What is the target? It is ThiS, a sulfur carrier protein from Alphaproteobacteria, a small protein that delivers sulfur for making the thiazole part of thiamin. The chain shown may be one domain of it.

Target sequence: MTQNKIQVFINGKKKTFDKQNNLQTLLKDLKISNNGIAIEINCSVIPKSQYKNTFLQNNDKIEIVQFIGGG

What binds it? A nanobody of 121 residues, changed step by step, with each variant compared against the best design so far, called the reference.

Starting binder sequence: QVQLQESGGGLVQAGGSLRLSCAASGRTDRIHAMGWYRQAPGKERELVATILRLGGTIYADSVRGRFTIARDNAKNTVYLQMNSLNPEDTAVYYCNADTFESARSTFDKYWGQGTQVTVSS

Folding the sequences together gives this model.
């Protein structure tokens, strides 16, 4: 693996990701809208205002859920 | 694929407490969040609280500090402890589970049948 490539777990599924990209880029790659979602990284819920300022590390566990009325 | 059974609703005086339970069965290995929504007459169903797979919690502003969600993973059960209840908390409370189907990359929502909570003044 290159130094920038990391492995993360998204809803239990392994994904290779470039660690220089932020959480907003991850959502774009997954084709998931920001509307009506919540994201947990390693037991911490990430506020939507922080998606562009949040970066991932190797072996991060990410859980993405959608809520009623936001989706 | 997922069945949800709520219990613990009822009638309570303002200022009182209730504890709701929701047991999940079926394909519980795919549940990524469990929680509670509520619906009062004439209003839309709204999120109350949810707990995500890794333990993160989310609360509606109207219940923050009064309600606590917790999960017993061994029993596939979530609990909603409701303290300092007021009449505006009166609603049907629905347990919800969110699953992720990896084969299609889709989110699915499952609902219980609801339990009535009535808070009298």
């Amino acid at each position: 693996m290159t130094q920038n490539k990391i492995q993360v777990f998204i809803n239990g599924k392994k994904k290779t990701f470039d660690k220089q990209n932020n959480l907003q880029t991850l959502l774009k790659d997954l084709k998931i809208s920001n509307n009506g979602i919540a994201i947990e990284i390693n037991c911490s819920v990430i506020p939507k205002s922080q998606y562009k300022n949040t970066f991932l590390q190797n072996n991060d566990k990410i859980e993405i859920v959608q809520f009623i009325g936001g989706g | 694929q997922v069945q949800l059974q709520e219990s613990g609703g009822g009638l309570v005086q303002a200022g009182g407490s209730l504890r709701l339970s929701c047991a999940a069965s079926g394909r519980t290995d795919r549940i990524h969040a469990m929680g509670w929504y509520r619906q009062a007459p004439g209003k839309e169903r709204e999120l109350v609280a949810t707990i995500l797979r890794l333990g993160g919690t989310i609360y509606a502003d109207s219940v923050r500090g009064r309600f606590t969600i917790a999960r017993d993973n061994a029993k596939n059960t979530v609990y909603l402890q409701m303290n300092s209840l007021n009449p505006e908390d009166t609603a049907v409370y629905y347990c919800n589970a969110d699953t992720f189907e990896s084969a299609r990359s889709t989110f699915d929502k499952y609902w219980g049948q609801g339990t009535q909570v009535t808070v009298s003044s």

Both chains are numbered sequentially, without an antibody numbering scheme. A structure prediction model supplies every structure and every binding outcome described here; nothing is measured.

Where is the site? It lies mostly on the target's strands and nearby loops. Val45, Ile64, Val65, Phe67 and Ile68 offer hydrophobic surface, while Glu40 and Glu63 add negative charge. The starting binder meets it with all three CDRs and a few framework residues.

## Phe107Tyr

Quick sanity check on Phe107Tyr: predicted gain, loss or wash?

In the starting design, the first reference, the binder's Phe107 sits in CDR3 against the target's Ile32, Ile64 and Gln66. The prediction is a loss, and the reference stays. The model settles on no reliable pose for the variant, so its new contacts cannot be read. Perhaps tyrosine's added hydroxyl suits this largely hydrophobic spot poorly.

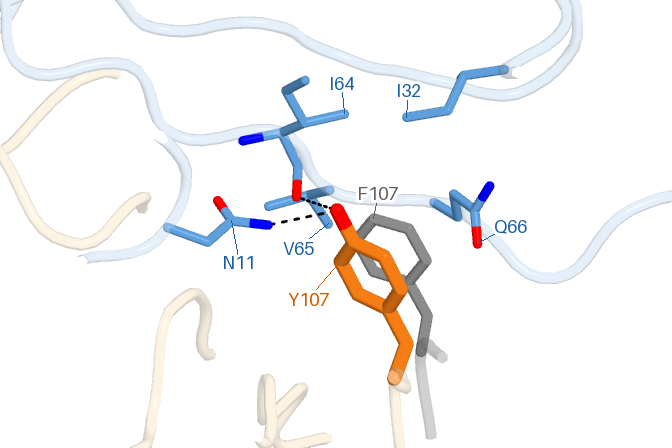
Close-up of Phe107Tyr near the target's Ile32, Ile64 and Gln66, with the old side chain gray, the new one orange and target residues blue. Dashes in these pictures mark polar contacts in a single prediction; some don't hold up in repeat predictions, and the text doesn't count them.

## Leu52Tyr, Leu54Tyr, Phe107Gln and Lys109His

Any predicted binding penalty from combining Leu52Tyr, Leu54Tyr, Phe107Gln and Lys109His?

In CDR2, the binder's Leu52 touches the target's Glu40 and Val65. Leu54 hydrogen-bonds to Glu40 through its backbone and lies against Glu40, Asn42, Cys43, Lys61 and Glu63. In CDR3, Phe107 keeps the contacts described above, and Lys109's side chain bonds to the backbone of Gln66 and rests on Phe67 and Ile68. Yes, a large predicted penalty; the reference is unchanged. No trustworthy pose emerges, and four simultaneous substitutions leave the cause open.

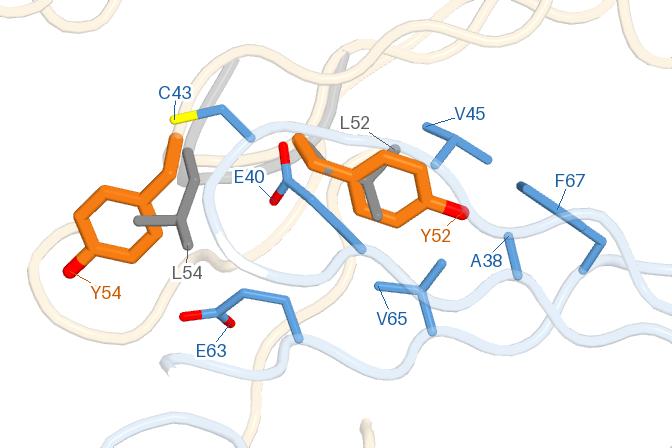
Close-up of Leu52Tyr and Leu54Tyr laid onto the earlier design's pose, near the target's Glu40, Cys43, Glu63 and Val65.

## Phe107Ile

True or false: the Phe107Ile variant is predicted to outperform the reference in binding the target?

The residue replaced is again the binder's CDR3 phenylalanine, set against the target's Ile32, Ile64 and Gln66. False: it is predicted to underperform, and the reference holds. The predicted pose is too uncertain to show what Ile107 touches. Isoleucine is hydrophobic but lacks an aromatic ring, which may be what this spot misses.

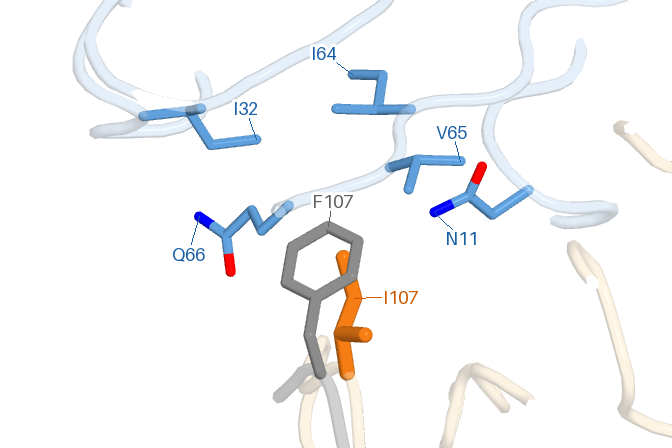
Close-up of Phe107Ile near the target's Ile32, Ile64 and Gln66.

## Gly56Tyr

What is the predicted consequence of Gly56Tyr for target engagement?

Gly56, in the binder's CDR2, gives a backbone hydrogen bond to the target's Glu40. Engagement is probably weaker, so the reference stays. The model offers no dependable pose. A likely reason is size: tyrosine puts a bulky side chain where glycine has none.

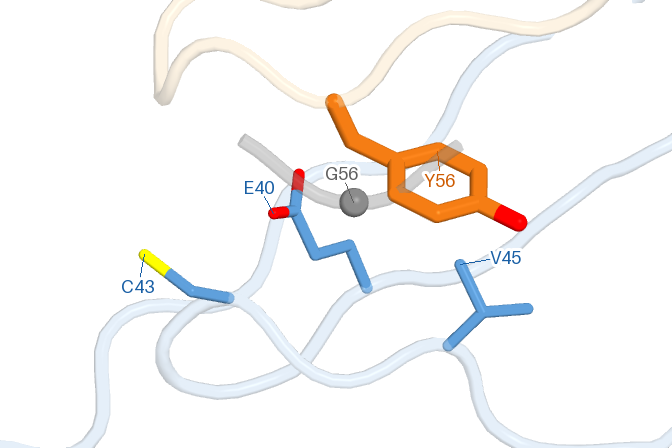
Close-up of Gly56Tyr near the target's Glu40, Cys43 and Val45.

## Leu54Ile, Asp98Asn and Phe107Asn

Do Leu54Ile, Asp98Asn and Phe107Asn together give this binder better predicted affinity than the reference has?

The binder's Leu54 has its backbone bond to the target's Glu40 and its broad contacts around Glu40 and Cys43. Asp98, in CDR3, makes only slight contact with Val65 and Gln66, and Phe107 lies against Ile32, Ile64 and Gln66. No, the predicted affinity is much poorer, and the reference is kept. The contacts of the variant remain unresolved. Asparagine is a polar replacement for Phe107, but the trial cannot separate its effect from the other two.

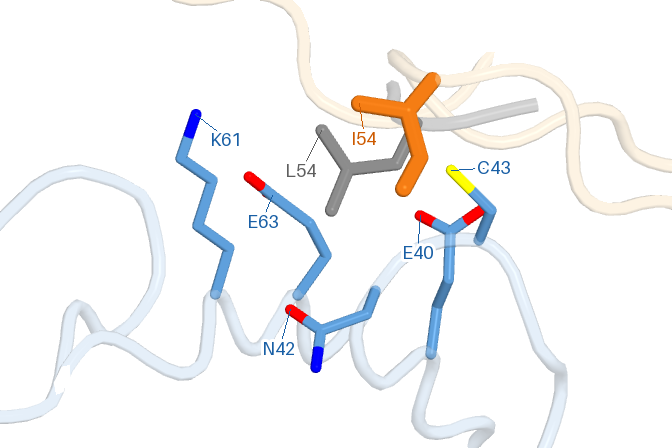
Close-up of Leu54Ile laid onto the earlier design's pose, near the target's Glu40, Asn42, Cys43, Lys61 and Glu63.

## His32Arg, Leu54Gly, Gly56Ala and Lys109Tyr

How does the set His32Arg, Leu54Gly, Gly56Ala and Lys109Tyr look for predicted binding?

The binder's His32, in CDR1, touches the target's Asn11 and hydrogen-bonds to Glu63. Leu54 and Gly56 both give backbone bonds to Glu40, and Leu54 adds its wide side-chain contacts. Lys109 bonds to the backbone of Gln66 and lies on Phe67 and Ile68. Promising: binding is predicted to improve, and this variant becomes the reference.

Arg32 now forms a salt bridge with Glu63 and bonds to the backbone of Asn11. Gly54 keeps only the backbone bond to Glu40, while Ala56 keeps its own and also touches that residue. Tyr109 bonds to both the backbone and side chain of Gln66 and rests on Gln66 and Ile68. Elsewhere, Asp98 gains a bond to the backbone of Gln66, and Phe100 reaches Ile32. The new charge pairing may help, but the four substitutions are not separated.

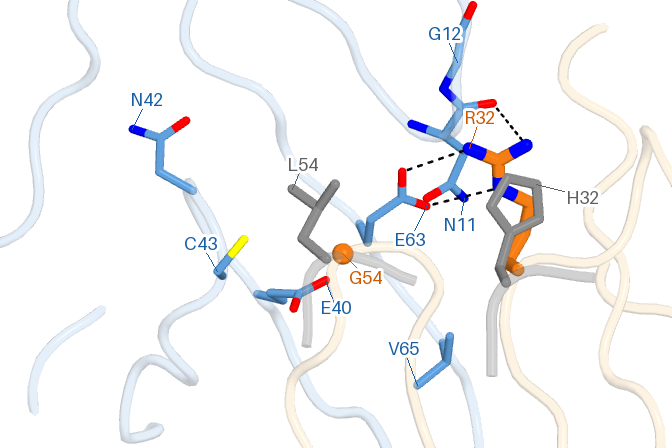
Close-up of His32Arg and Leu54Gly near the target's Asn11, Glu40, Cys43 and Glu63.

## Phe107Leu

Quick sanity check on Phe107Leu: predicted gain, loss or wash?

In the current reference, the binder's Phe107 touches the target's Ile32, Ile64, Val65 and Gln66. A loss, by the prediction, so the reference does not change. No firm pose is available for Leu107. As with isoleucine, the missing aromatic ring is a plausible reason.

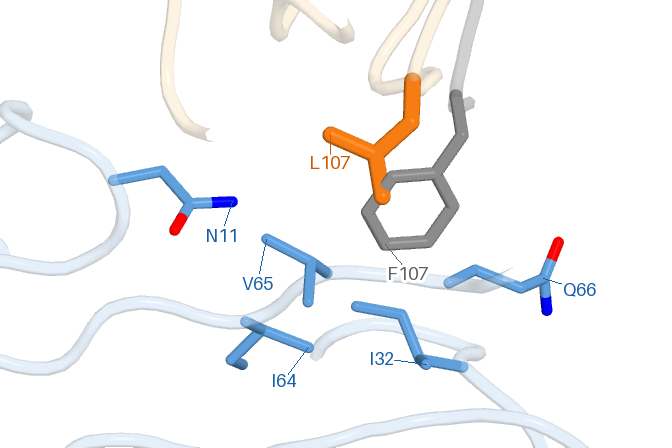
Close-up of Phe107Leu laid onto the earlier design's pose, near the target's Ile32, Ile64, Val65 and Gln66.

## Thr50Gln

Any predicted binding penalty from Thr50Gln?

Thr50, in the binder's CDR2, rests against the target's Phe67. Yes, a large penalty is predicted, and the reference stays put. The model cannot place the variant with confidence. Glutamine's longer polar side chain may fit poorly beside the hydrophobic Phe67.

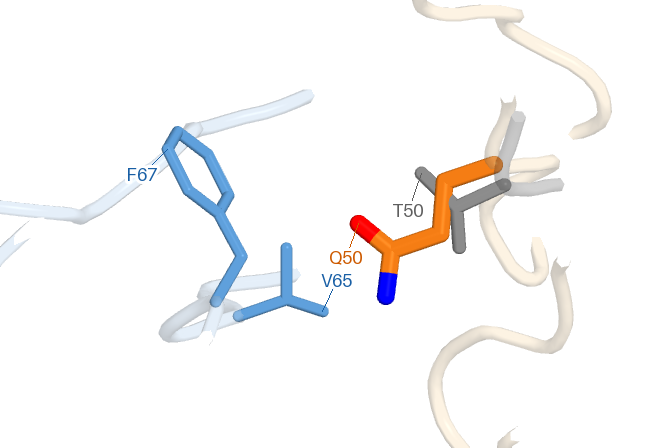
Close-up of Thr50Gln near the target's Val65 and Phe67.

## Phe100Leu

True or false: the Phe100Leu variant is predicted to outperform the reference in binding the target?

The binder's Phe100, in CDR3, contacts the target's Asn11 and Ile32. False: it is predicted to underperform by a wide margin, and the reference remains. Where Leu100 would lie is unclear. Leucine stays hydrophobic but is smaller and not aromatic, which may cost contact here.

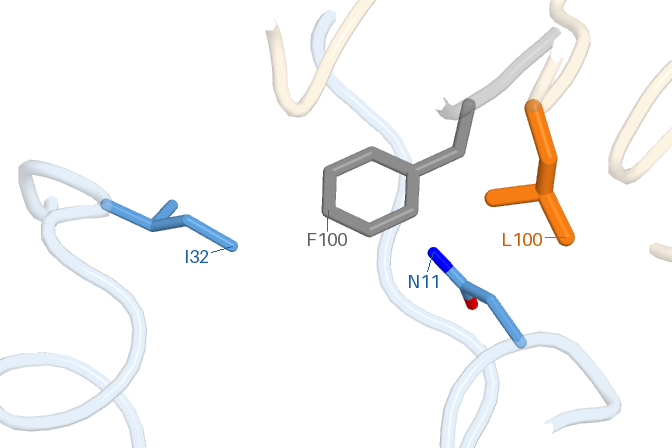
Close-up of Phe100Leu laid onto the earlier design's pose, near the target's Asn11 and Ile32.

## Ala33Trp

What is the predicted consequence of Ala33Trp for target engagement?

Ala33, in the binder's CDR1, touches the target's Val65. Engagement is probably weaker, and the reference is retained. The variant's pose is not reliable enough to interpret. Tryptophan is far larger than alanine, so crowding is a reasonable suspicion.

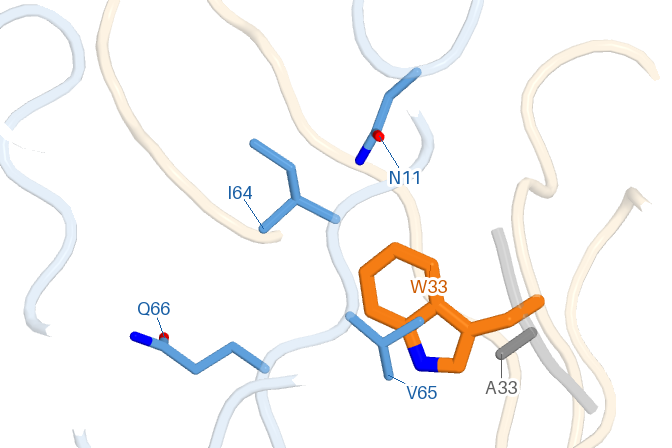
Close-up of Ala33Trp near the target's Asn11, Ile64, Val65 and Gln66.

## Arg32Tyr, Arg53Tyr and Ser105Asp

Do Arg32Tyr, Arg53Tyr and Ser105Asp together give better predicted affinity than the reference has?

The binder's Arg32 forms the salt bridge with the target's Glu63 and also engages Asn11. Arg53, in CDR2, lies against Glu63 as well, and the side chain of Ser105, in CDR3, bonds to the backbone of Leu30. No, the predicted affinity is far poorer, and the reference stands. The new contacts cannot be assigned. The variant removes two positive charges near Glu63, a plausible handicap, though the share of each substitution is unknown.

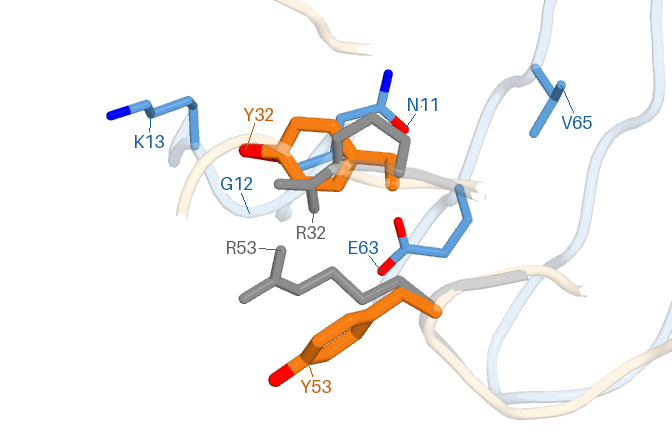
Close-up of Arg32Tyr and Arg53Tyr near the target's Asn11, Lys13, Glu63 and Val65.

## Leu52Phe

How does Leu52Phe look for predicted binding?

Leu52, in the binder's CDR2, touches the target's Glu40 and Val65. Promising: binding is predicted to improve, and the variant becomes the reference. Phe52 reaches Ala38, Ile39, Glu40, Val45 and Val65. Ala56 also gains Ser44 and Asp98 gains Val65, while Ala33 loses Val65 and Asp98 loses its bond to the backbone of Gln66. The larger aromatic side chain probably helps by covering more hydrophobic surface.

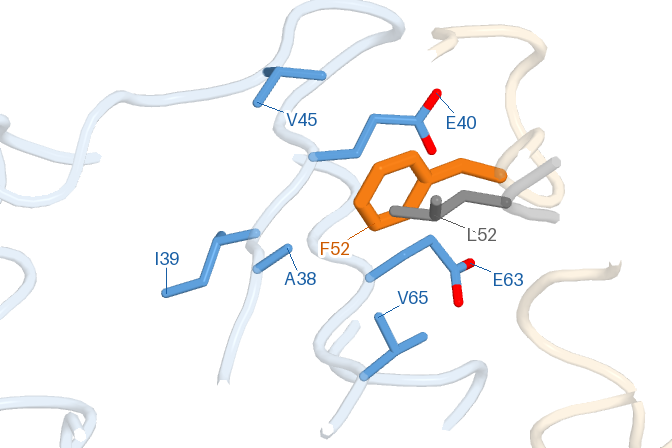
Close-up of Leu52Phe near the target's Ala38, Ile39, Glu40, Val45 and Val65.

## Arg32Ile, Phe52Ile, Ala56Ile and Asp98Trp

Quick sanity check on Arg32Ile, Phe52Ile, Ala56Ile and Asp98Trp together: predicted gain, loss or wash?

The binder's Arg32 pairs with the target's Glu63 and touches Asn11, and Phe52 spans Ala38 to Val65 as just described. Ala56 bonds to Glu40 through its backbone and touches Glu40, Cys43 and Ser44, while Asp98 rests on Val65. A heavy loss is predicted, and the reference is not replaced. No interpretable pose results. Isoleucine cannot pair its charge with Glu63 as arginine does, but the fault cannot be pinned on any one substitution.

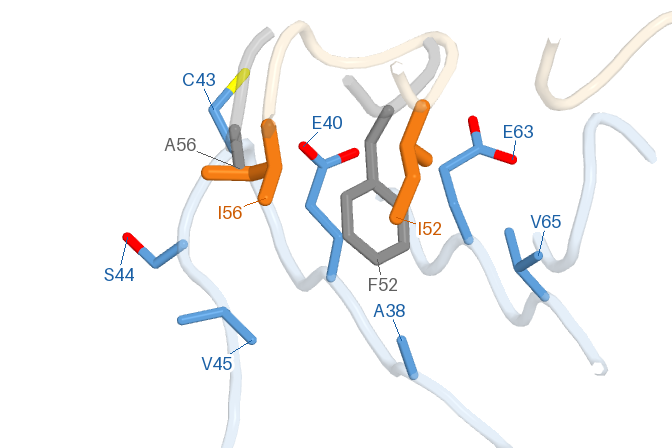
Close-up of Phe52Ile and Ala56Ile near the target's Ala38, Glu40, Cys43, Ser44, Val45 and Val65.

## Ala103Ser

Any predicted binding penalty from Ala103Ser?

Ala103, in the binder's CDR3, has no lasting contact with the target. None, and no bonus either: predicted binding is about equal, and the reference carries on. Ser103 has no steady contact either, which fits the small effect.

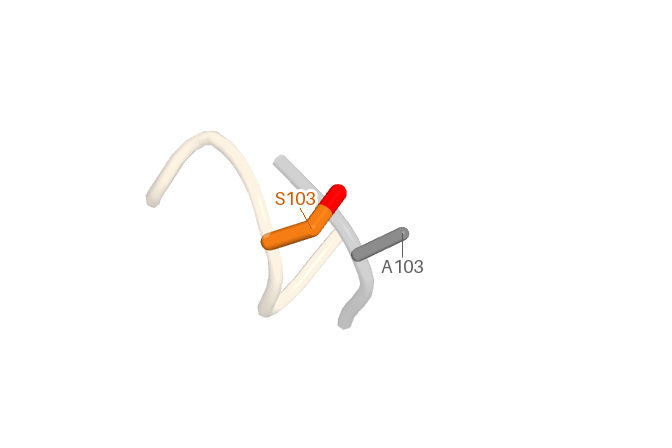
Close-up of Ala103Ser, with no target residue near enough to be drawn.

## Asp98Ile, Ala103Ser and Thr106Gly

True or false: the variant with Asp98Ile, Ala103Ser and Thr106Gly is predicted to outperform the reference?

All three positions are in the binder's CDR3. Asp98 touches the target's Val65, while Ala103 and Thr106 make no steady contact. True, it is predicted to outperform the reference, and it takes that place. Ile98 touches both Val65 and Phe67, while Ser103 and Gly106 remain without steady contacts. Ser105 bonds to the backbone of Leu30, but Tyr37 loses its bond to the backbone of Ile68 and Tyr109 its bond to the side chain of Gln66. Hydrophobic isoleucine plausibly suits Val65 and Phe67 better than charged aspartate. Ala103Ser alone is about neutral, but Thr106Gly is never tested apart from Asp98Ile.

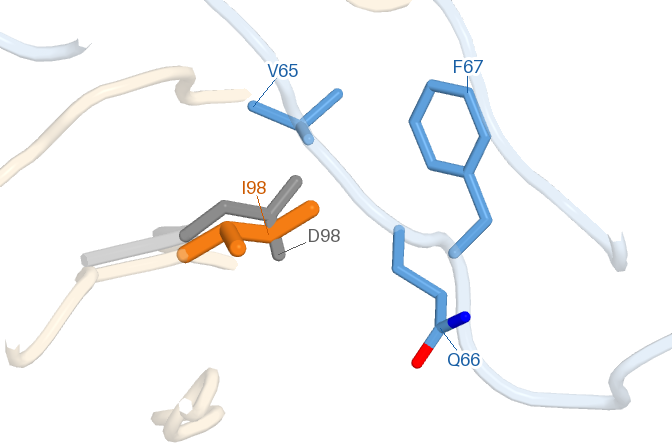
Close-up of Asp98Ile near the target's Val65, Gln66 and Phe67.

## Phe100Met

What is the predicted consequence of Phe100Met for target engagement?

The binder's Phe100 still contacts the target's Asn11 and Ile32. Engagement is probably weaker, and the reference stays. Met100 keeps Asn11 but loses Ile32, while the backbone of Ser102 gains a hydrogen bond to Lys13. Methionine is hydrophobic but not aromatic, which may explain the poorer result, as it may for leucine.

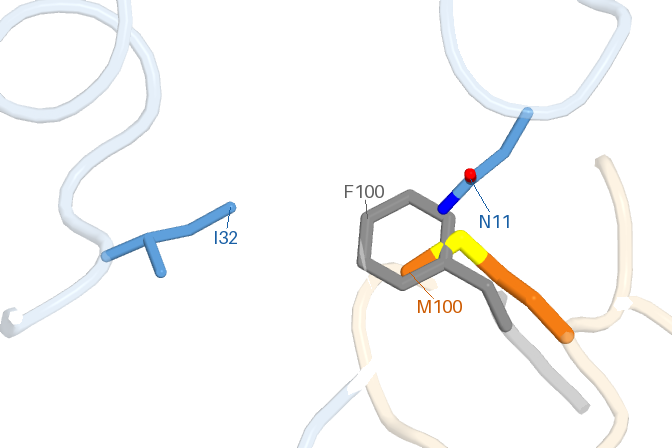
Close-up of Phe100Met near the target's Asn11 and Ile32.

## The best design

Which design comes out best? It is the variant that adds Asp98Ile, Ala103Ser and Thr106Gly to the earlier gains, and it is predicted to bind far better than the starting design.

Best binder sequence: QVQLQESGGGLVQAGGSLRLSCAASGRTDRIRAMGWYRQAPGKERELVATIFRGGATIYADSVRGRFTIARDNAKNTVYLQMNSLNPEDTAVYYCNAITFESSRSGFDYYWGQGTQVTVSS

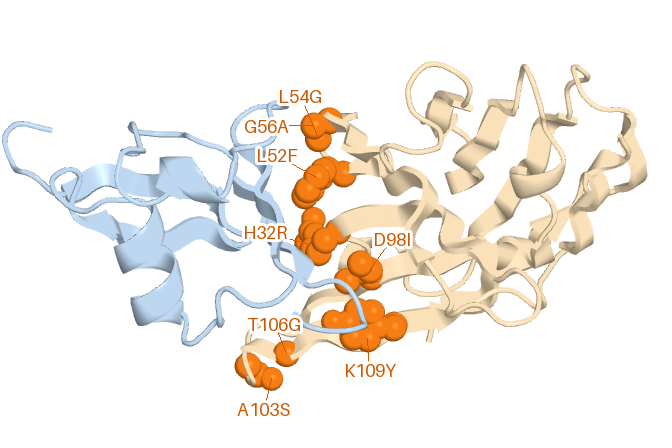
The whole final complex, with the target pale blue, the binder pale orange and the side chains that differ from the start shown as orange spheres.

## What this target wants

What do the predictions favor in a binder for ThiS? Aromatic side chains at three positions carry much of the interface. Phe107 lies against Ile32, Ile64, Val65 and Gln66, and tyrosine, isoleucine and leucine each do worse there alone. Phe100 meets Asn11 and Ile32, where leucine and methionine both fall short. Phe52 covers the patch from Ala38 to Val65 better than leucine.

Which positions want something small? Positions 33 and 56, where tryptophan and tyrosine respectively are predicted to hurt. The backbone bonds from residues 54, 55 and 56 to Glu40 are worth preserving. Thr50 beside Phe67 is best kept, since glutamine does much worse.

Where does charge belong? Arginine at 32, facing Glu63, looks favorable, with Arg53 nearby, but both are tested only alongside other substitutions. The same doubt covers Tyr109 on Gln66 and Ile68, Gly54, and hydrophobic Ile98 on Val65 and Phe67. Position 103 appears free to vary between alanine and serine. The main things to avoid are bulk at 33 or 56 and the loss of the aromatic ring at 100 or 107.